The target is an acyl carrier protein from Actinomycetes.

Target sequence: MNTPWDSRFEALVMRHVELGRDGGLRPDDDLLSHGLDSIAIVELVVSLEETYGIEIPDERLSQQSFTTPGVLWSVVSGLLRPETSREGVA

Starting nanobody, numbered sequentially along the chain: EVQLVESGGGLVQPGRSLTLSCAASGFTFAHRRMGWYRQAPGKQRELVAAILADMLLYADSVKGRFTISRDNAKNSIYLQMNSLRPEDTALYYCARLNYSPGIGGLVWGQGTQVTVSS

Here is the predicted structure of the unmutated complex.
């Protein structure tokens, strides 16, 4: 599966969800219906900030930010240096 | 220095209410993610409620009974605890939830004891 993120992002998200299949994390997986509850959201945000050395601004965080890995990665990658983010950031 | 001071704990009967307070100092309080954790004897500390951006987040065990709130003018957060149960007996901690690399983790208060018993 070709994804826009590295293995660190995938490992962190997969710790908090149960997708019920093999094959890894897909950009359109529904995280909220697969175990990403309120507690997991807090833990995931803290882990992402630590892992990538970022502080995610409050205006980039909402319930929508956690709906799919694709949306969440766009929040994270938008705060990284250009050489580590996907082409197509606005 | 960063300080978080909890208050408002006590001994109450099941079904009663308590309000916990946490006064913060030593940092810019606005925009900081804040939360309440609790630790019962022999158990791990667990998140109870948090303010993360404009989201109010609760553990399933307390939804509908507990309410977290914030007063930035007083540098304080609160936990309103209604319909208390013996299972809510724990030491309750206020925490700052933003990761701070120089600190190496979450910042905690000293805790305030809540005991729910008949």
């Amino acid at each position: 599966m070709n994804t826009p993120w590295d293995s660190r992002f995938e490992a962190l998200v997969m710790r908090h969800v149960e997708l019920g299949r093999d094959g890894g994390l897909r950009p359109d997986d529904d995280l909220l219906s697969h175990g990403l509850d309120s507690i997991a959201i807090v833990e995931l945000v803290v882990s992402l900030e630590e892992t990538y050395g970022i502080e995610i601004p409050d205006e980039r965080l909402s319930q929508q930010s956690f709906t799919t890995p694709g949306v969440l990665w766009s929040v994270v990658s938008g705060l990284l240096r250009p050489e580590t983010s996907r082409e197509g950031v606005a | 220095e960063v300080q978080l001071v909890e208050s408002g704990g006590g001994l109450v009967q099941p079904g009663r209410s308590l309000t916990l307070s946490c006064a913060a100092s030593g940092f810019t309080f606005a925009h900081r993610r804040m939360g309440w954790y609790r630790q019962a004897p022999g158990k791990q500390r667990e998140l109870v409620a948090a303010i993360l951006a404009d989201m109010l987040l609760y553990a399933d065990s307390v939804k509908g009974r507990f309410t977290i709130s914030r007063d930035n003018a007083k540098n304080s957060i609160y936990l309103q605890m209604n319909s208390l149960r013996p299972e809510d007996t724990a030491l309750y901690y206020c925490a700052r939830l933003n990761y701070s690399p120089g600190i190496g983790g979450l910042v905690w208060g000293q805790g305030t004891q809540v005991t729910v018993s008949s």

Every structure and every change in binding described here is a computed prediction rather than a measurement.

## Variant 1: Leu52→Ala and Leu97→Arg

After Leu52→Ala and Leu97→Arg, predicted binding is far worse than that of the starting nanobody, which remains the running best. Leu52 in the binder's CDR2 loop lies against target Val45 and Leu61, while Leu97 in CDR3 grazes target Val42 and Val46. The variant cannot be placed reliably. Shrinking one leucine and putting a charge beside the valines could each spoil the hydrophobic fit.

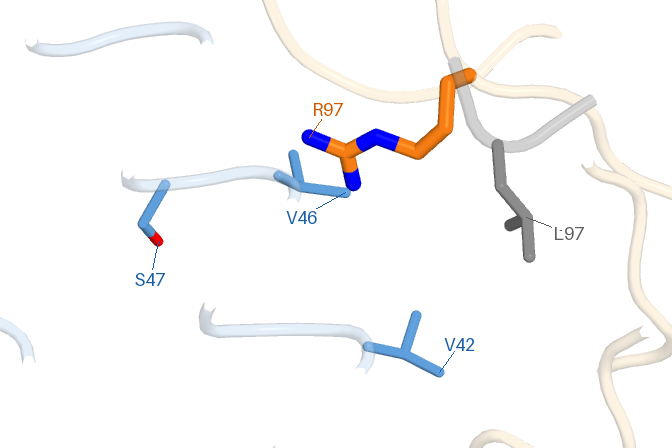
Leu97→Arg, overlaid on the earlier pose near target Val42, Val46 and Ser47, with the old side chain gray, the new one orange and target residues blue. Throughout, dashed lines are the polar contacts of just the one model drawn; some don't hold up in repeat predictions, and the text doesn't count them.

## Variant 2: Arg32→His

In the computational screen, Arg32→His is predicted to strengthen binding, and it becomes the running best. Arg32 in CDR1 forms a salt bridge with target Glu55, whereas histidine makes no stable contact. The contacts do not explain the gain, though exposed salt bridges often contribute little because water competes for both charges.

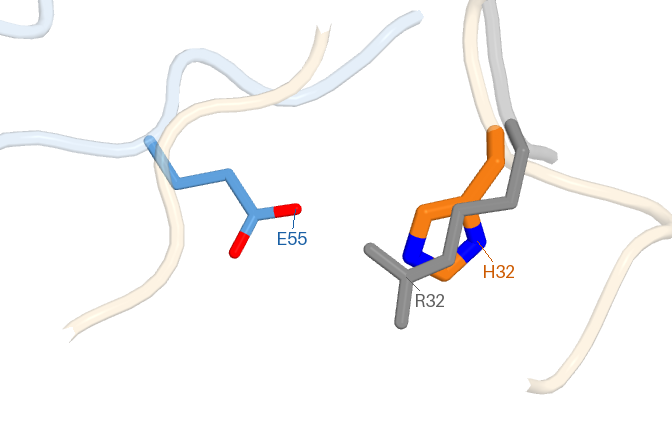
Arg32→His beside target Glu55.

## Variant 3: Leu52→Tyr and Tyr99→Arg

With Leu52→Tyr and Tyr99→Arg, modelled affinity falls below that of the running best. Tyr52 keeps the leucine's partners and adds target Val42. In CDR3, Tyr99 rests on target Glu49, Glu50 and Gly53, with a backbone hydrogen bond to Glu49. Arginine loses that bond and the Glu50 contact, suggesting that opposite charge alone may not replace a well-seated ring.

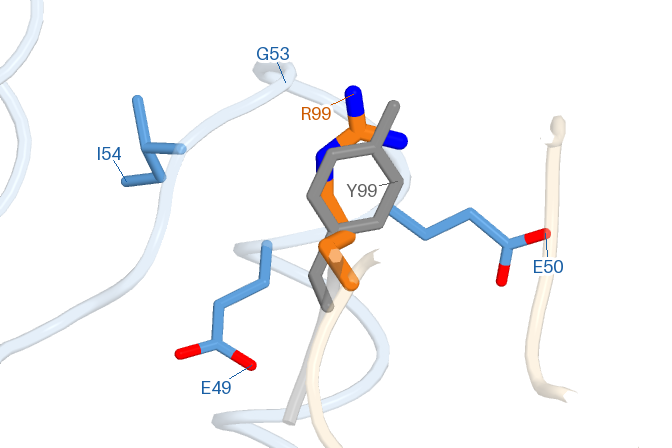
Tyr99→Arg near target Glu49, Glu50 and Gly53.

## Variant 4: Tyr58→Ser and Tyr99→Asn

Introduce Tyr58→Ser and Tyr99→Asn and you get a predicted decline in binding, so neither is kept. Position 58 in CDR2 only skims target Ser38 and Ile39 with either side chain. Asn99 trades the tyrosine's contacts for target Val46, which makes it the likelier cause, though the pairing leaves this open.

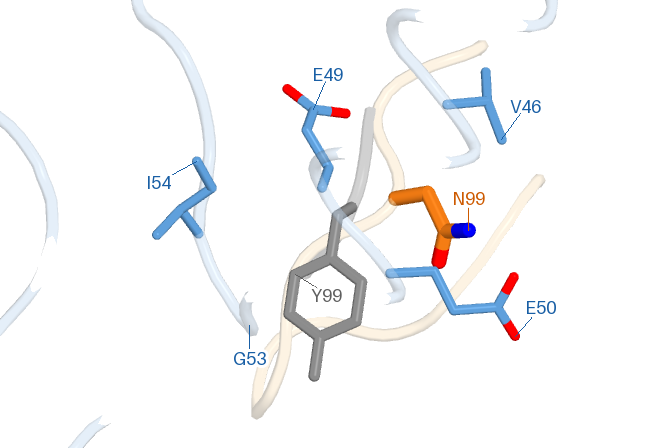
Tyr99→Asn near target Val46, Glu49, Glu50 and Gly53.

## Variant 5: Ala53→Gly

After Ala53→Gly, computed binding is about on par with that of the running best, and alanine stays. This CDR2 position exchanges packing against target Asp58 for a backbone hydrogen bond to it. Elsewhere, binder Arg33 loses its salt bridge to that aspartate but meets target Val45, so gains and losses may cancel.

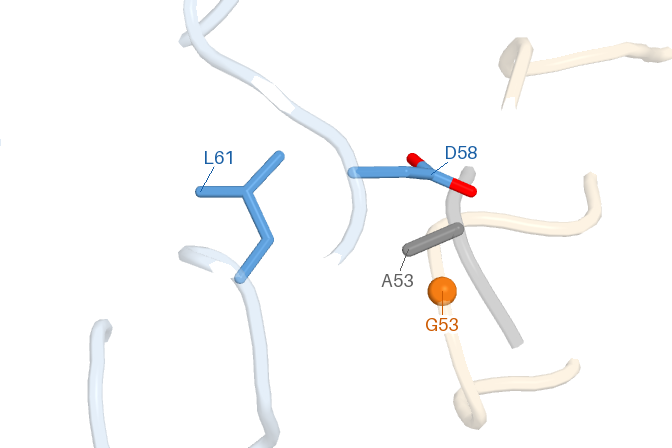
Ala53→Gly beside target Asp58 and Leu61.

## Variant 6: His31→Asp and Arg33→Leu

Together, His31→Asp and Arg33→Leu in CDR1 are predicted to strengthen binding, and both are carried forward. Arg33 forms salt bridges with target Glu49 and Asp58 and a hydrogen bond to the target's Ile56 backbone. Leucine gives these up and nestles against target Asp58 and Leu61.

Position 31 goes from brushing target Asp58 to a backbone-to-backbone hydrogen bond with it. Binder His32 and Asn98 gain hydrogen bonds to target Glu55 and Glu49, respectively. The loop may simply sit better, but neither mutation can take sole credit.

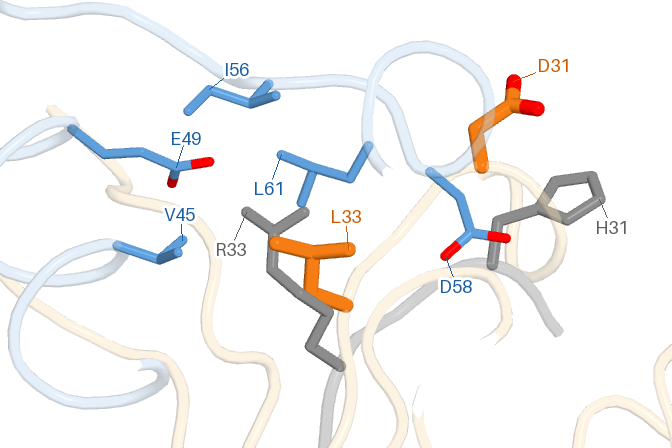
Arg33→Leu and His31→Asp near target Glu49, Ile56, Asp58 and Leu61.

## Variant 7: Ala30→Val and Ser100→Asp

For the Ala30→Val and Ser100→Asp variant, predicted affinity rises, giving a new running best. Position 30 in CDR1 still only grazes target Asp58, and position 100 in CDR3 has no lasting contact before or after. Binder Tyr99 gains a hydrogen bond to target Glu50, so the benefit may be indirect.

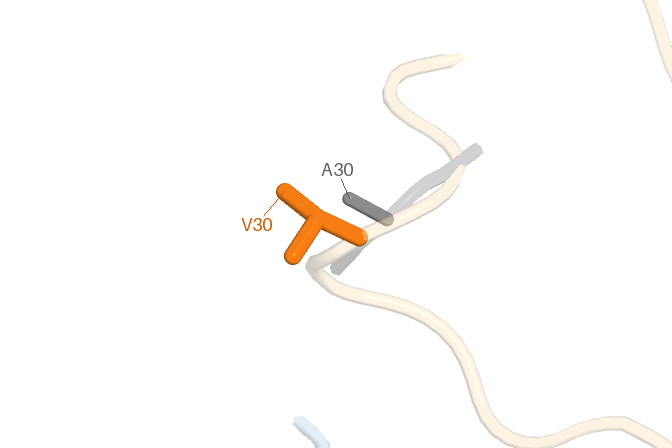
Ala30→Val, with no target residue close enough to draw.

## Variant 8: Ala53→Val and Tyr58→Asn

Introduce Ala53→Val and Tyr58→Asn and modelled binding declines steeply, so both are dropped. Valine keeps alanine's backbone hydrogen bond and packing with target Asp58 but loses target Leu61. Asn58 adds a backbone hydrogen bond to target Ser38, and binder Arg70 gains a salt bridge with target Asp58. These contacts hardly explain so large a fall, although a branched side chain may fit poorly at position 53.

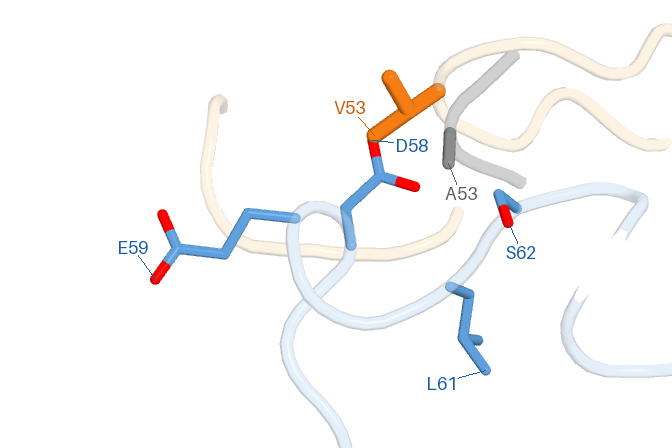
Ala53→Val near target Asp58, Glu59, Leu61 and Ser62.

## Variant 9: Leu57→Glu and Asn98→Lys

After Leu57→Glu and Asn98→Lys, predicted binding is far worse than that of the running best, which stands. Leu57 in CDR2 covers target Ser38 and Ile41, while Asn98 in CDR3 hydrogen-bonds to target Glu49 and the Ile56 backbone. No dependable pose emerges for the variant. Glutamate probably suits the isoleucine poorly, and lysine may be too long to reproduce asparagine's bonds.

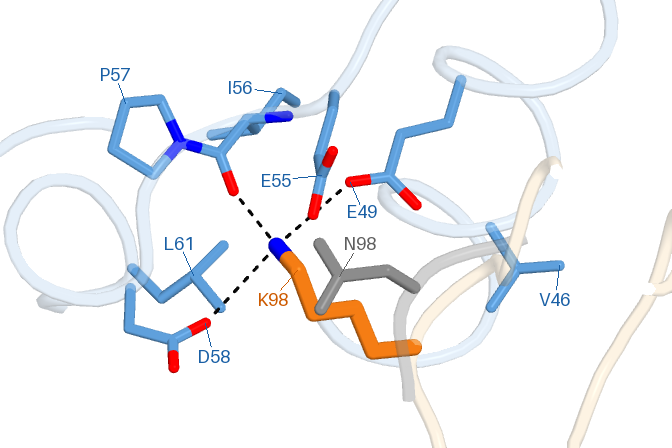
Asn98→Lys near target Glu49, Glu55 and Ile56.

## Variant 10: Asp54→Asn and Asn98→Arg

In the screen, Asp54→Asn with Asn98→Arg is predicted to weaken binding greatly, and neither is kept. Arg98 makes salt bridges with target Glu49 and Glu55, yet CDR1 loses its hydrogen bonds to target Glu55 and Asp58. In CDR2, Asn54 gives up aspartate's contact with target Ser62 and its hydrogen bond to the target's Gln63 backbone. The new charge pairs apparently cannot repay these losses.

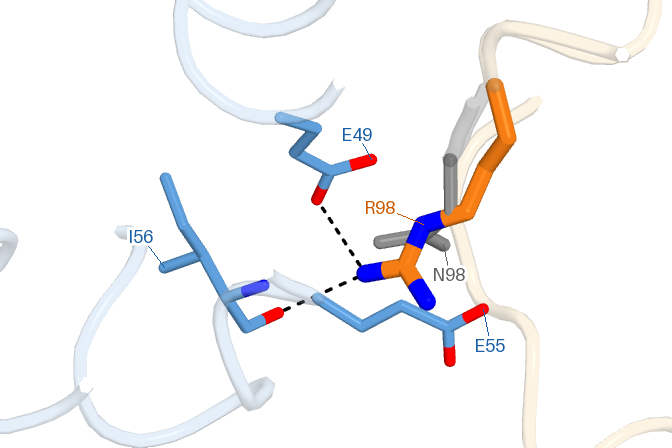
Asn98→Arg beside target Glu49, Glu55 and Ile56.

## Variant 11: Ala50→Ile and Ala53→His

With Ala50→Ile and Ala53→His, computed affinity falls sharply, leaving the running best unchanged. In CDR2, Ala50 lightly touches target Val42, and Ala53 tucks against target Asp58 and Leu61. The variant has no trustworthy pose, so crowding by the larger side chains is only an inference.

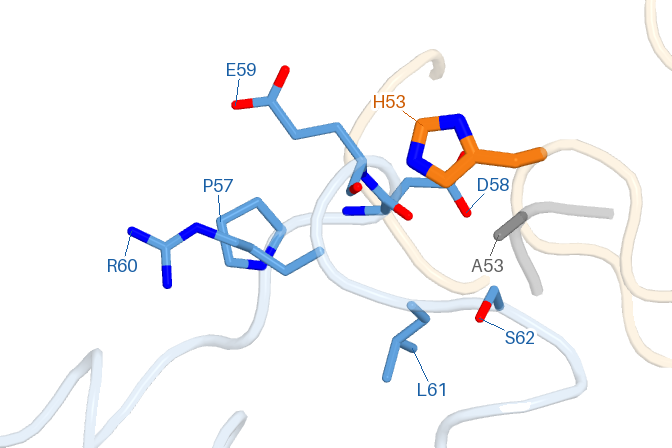
Ala53→His, overlaid on the earlier pose near target Asp58, Leu61 and Ser62.

## Variant 12: Leu52→Arg and Leu97→Val

Introduce Leu52→Arg and Leu97→Val and you get a large predicted decline in binding, so both leucines stay. Leu52 meets target Leu61, and Leu97 meets target Val42. How the variant would sit is uncertain, but arginine may bury a charge on a greasy surface, and valine may fall short of its partner.

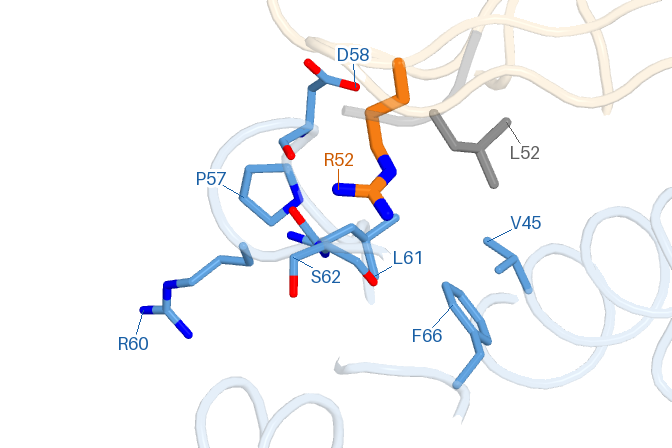
Leu52→Arg, overlaid on the earlier pose near target Val45, Leu61 and Phe66.

## Variant 13: Asp31→His and His32→Tyr

After Asp31→His and His32→Tyr, predicted binding is better than that of the running best, and both are carried forward. The restored His31 keeps the backbone bond to target Asp58 and adds a hydrogen bond and packing with target Glu59. Tyr32 retains the hydrogen bond to target Glu55 and also lies against it, although binder Ala53 loses its packing with target Asp58. Broader contact and less negative charge near this acidic stretch could both help.

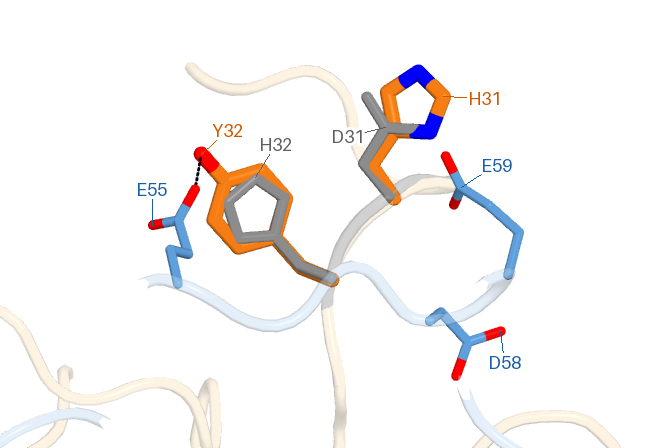
Asp31→His and His32→Tyr beside target Glu55, Asp58 and Glu59.

## Variant 14: Tyr58→Met and Tyr99→Leu

Tyr58→Met and Tyr99→Leu are together predicted to weaken binding severely, and are set aside. Met58 preserves a backbone hydrogen bond to target Ser38. The pose shifts, however, and Leu99 meets target Leu61 instead of the tyrosine's partners Val46, Glu49 and Glu50. Binder Tyr32 and Leu97 lose their contacts too, suggesting that Tyr99 helps orient the whole nanobody.

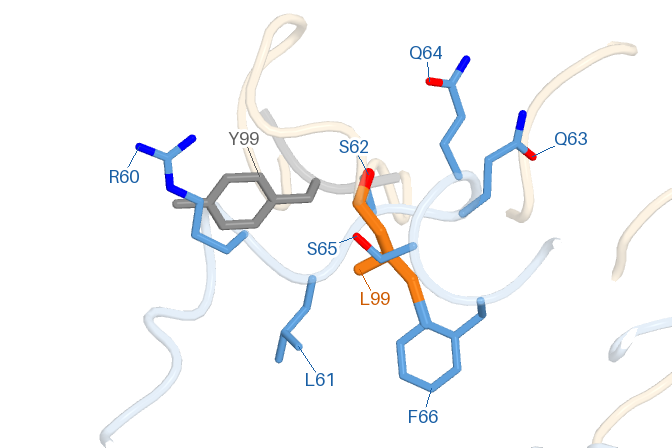
Tyr99→Leu near target Leu61, Ser62 and Phe66, with the old binder overlaid on the new pose.

## Variant 15: Ala50→Phe and Leu57→Thr

For the Ala50→Phe and Leu57→Thr variant, expected affinity falls far below that of the running best, which is retained. Phe50 reaches target Ser38 and Val42, while Thr57 hydrogen-bonds to that serine but loses target Ile41. Binder Met55 loses target Ser62, and binder Tyr58 its bond to target Ser38. The ring may displace CDR2, or the leucine's packing may be missed.

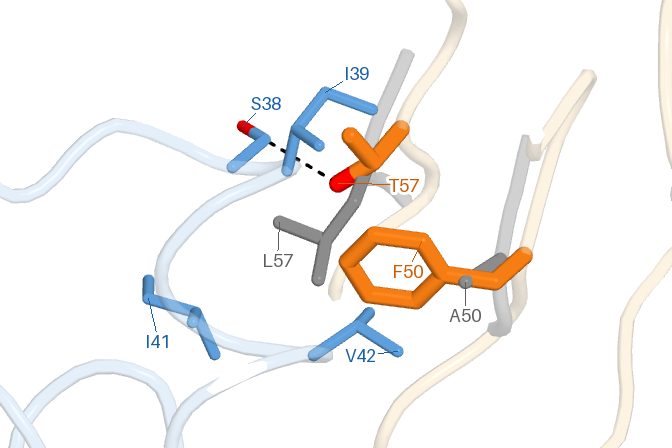
Leu57→Thr and Ala50→Phe near target Ser38, Ile39, Ile41 and Val42.

## Variant 16: Val30→Lys and Leu33→Asn

Introduce Val30→Lys and Leu33→Asn and predicted binding drops steeply, so neither is kept. Lys30, like valine, only brushes target Asp58. Asn33 turns leucine's snug fit against target Asp58 and Leu61 into glancing contact, and binder Tyr99 loses its hydrogen bond to target Glu50. Lost nonpolar packing is a plausible cause.

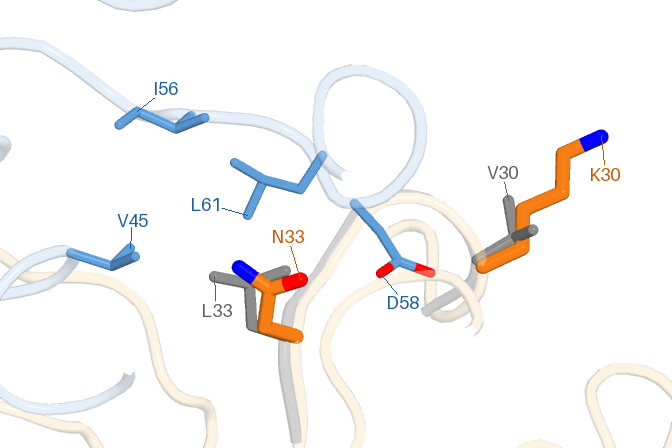
Leu33→Asn and Val30→Lys near target Val45, Ile56, Asp58 and Leu61.

## What the predictions favor

The overall best is variant 13, which differs from the start by Ala30→Val, Arg32→Tyr, Arg33→Leu and Ser100→Asp. Its interface is modelled with confidence, and its predicted binding is far better than the starting nanobody's.

Final sequence: EVQLVESGGGLVQPGRSLTLSCAASGFTFVHYLMGWYRQAPGKQRELVAAILADMLLYADSVKGRFTISRDNAKNSIYLQMNSLRPEDTALYYCARLNYDPGIGGLVWGQGTQVTVSS

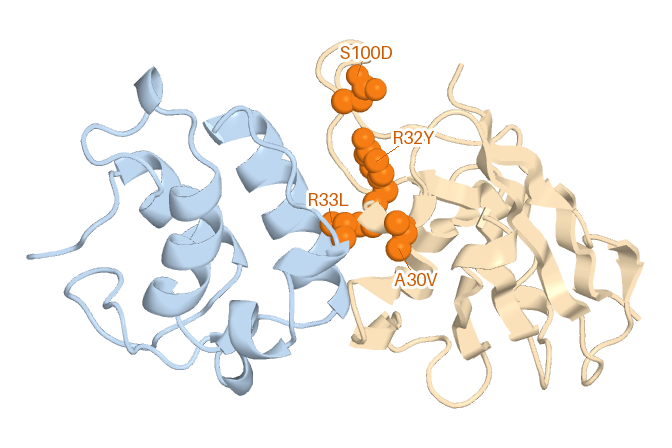
The final complex, with the target pale blue, the binder pale orange and side chains that differ from the start as orange spheres.

The predictions favor nonpolar side chains over the target's hydrophobic patch. Binder Leu33 covers target Leu61, framework Leu47 and CDR3 Leu97 share target Val42, and binder Met55, Leu57 and Leu106 meet target Phe66, Ile41 and Val46, respectively.

Along the acidic edge, they favor largely neutral hydrogen-bonding residues: binder His31, Tyr32, Asn98 and Tyr99 against target Glu59, Glu55, Glu49 and Glu50, in that order.

Most of the evidence comes from paired mutations, but it argues for keeping binder positions 50 and 53 small, retaining leucine at 33, 52, 57 and 97, and preserving Tyr99. It also argues against adding lysine or arginine merely because the target is acidic, since every variant that does so is predicted to bind more weakly.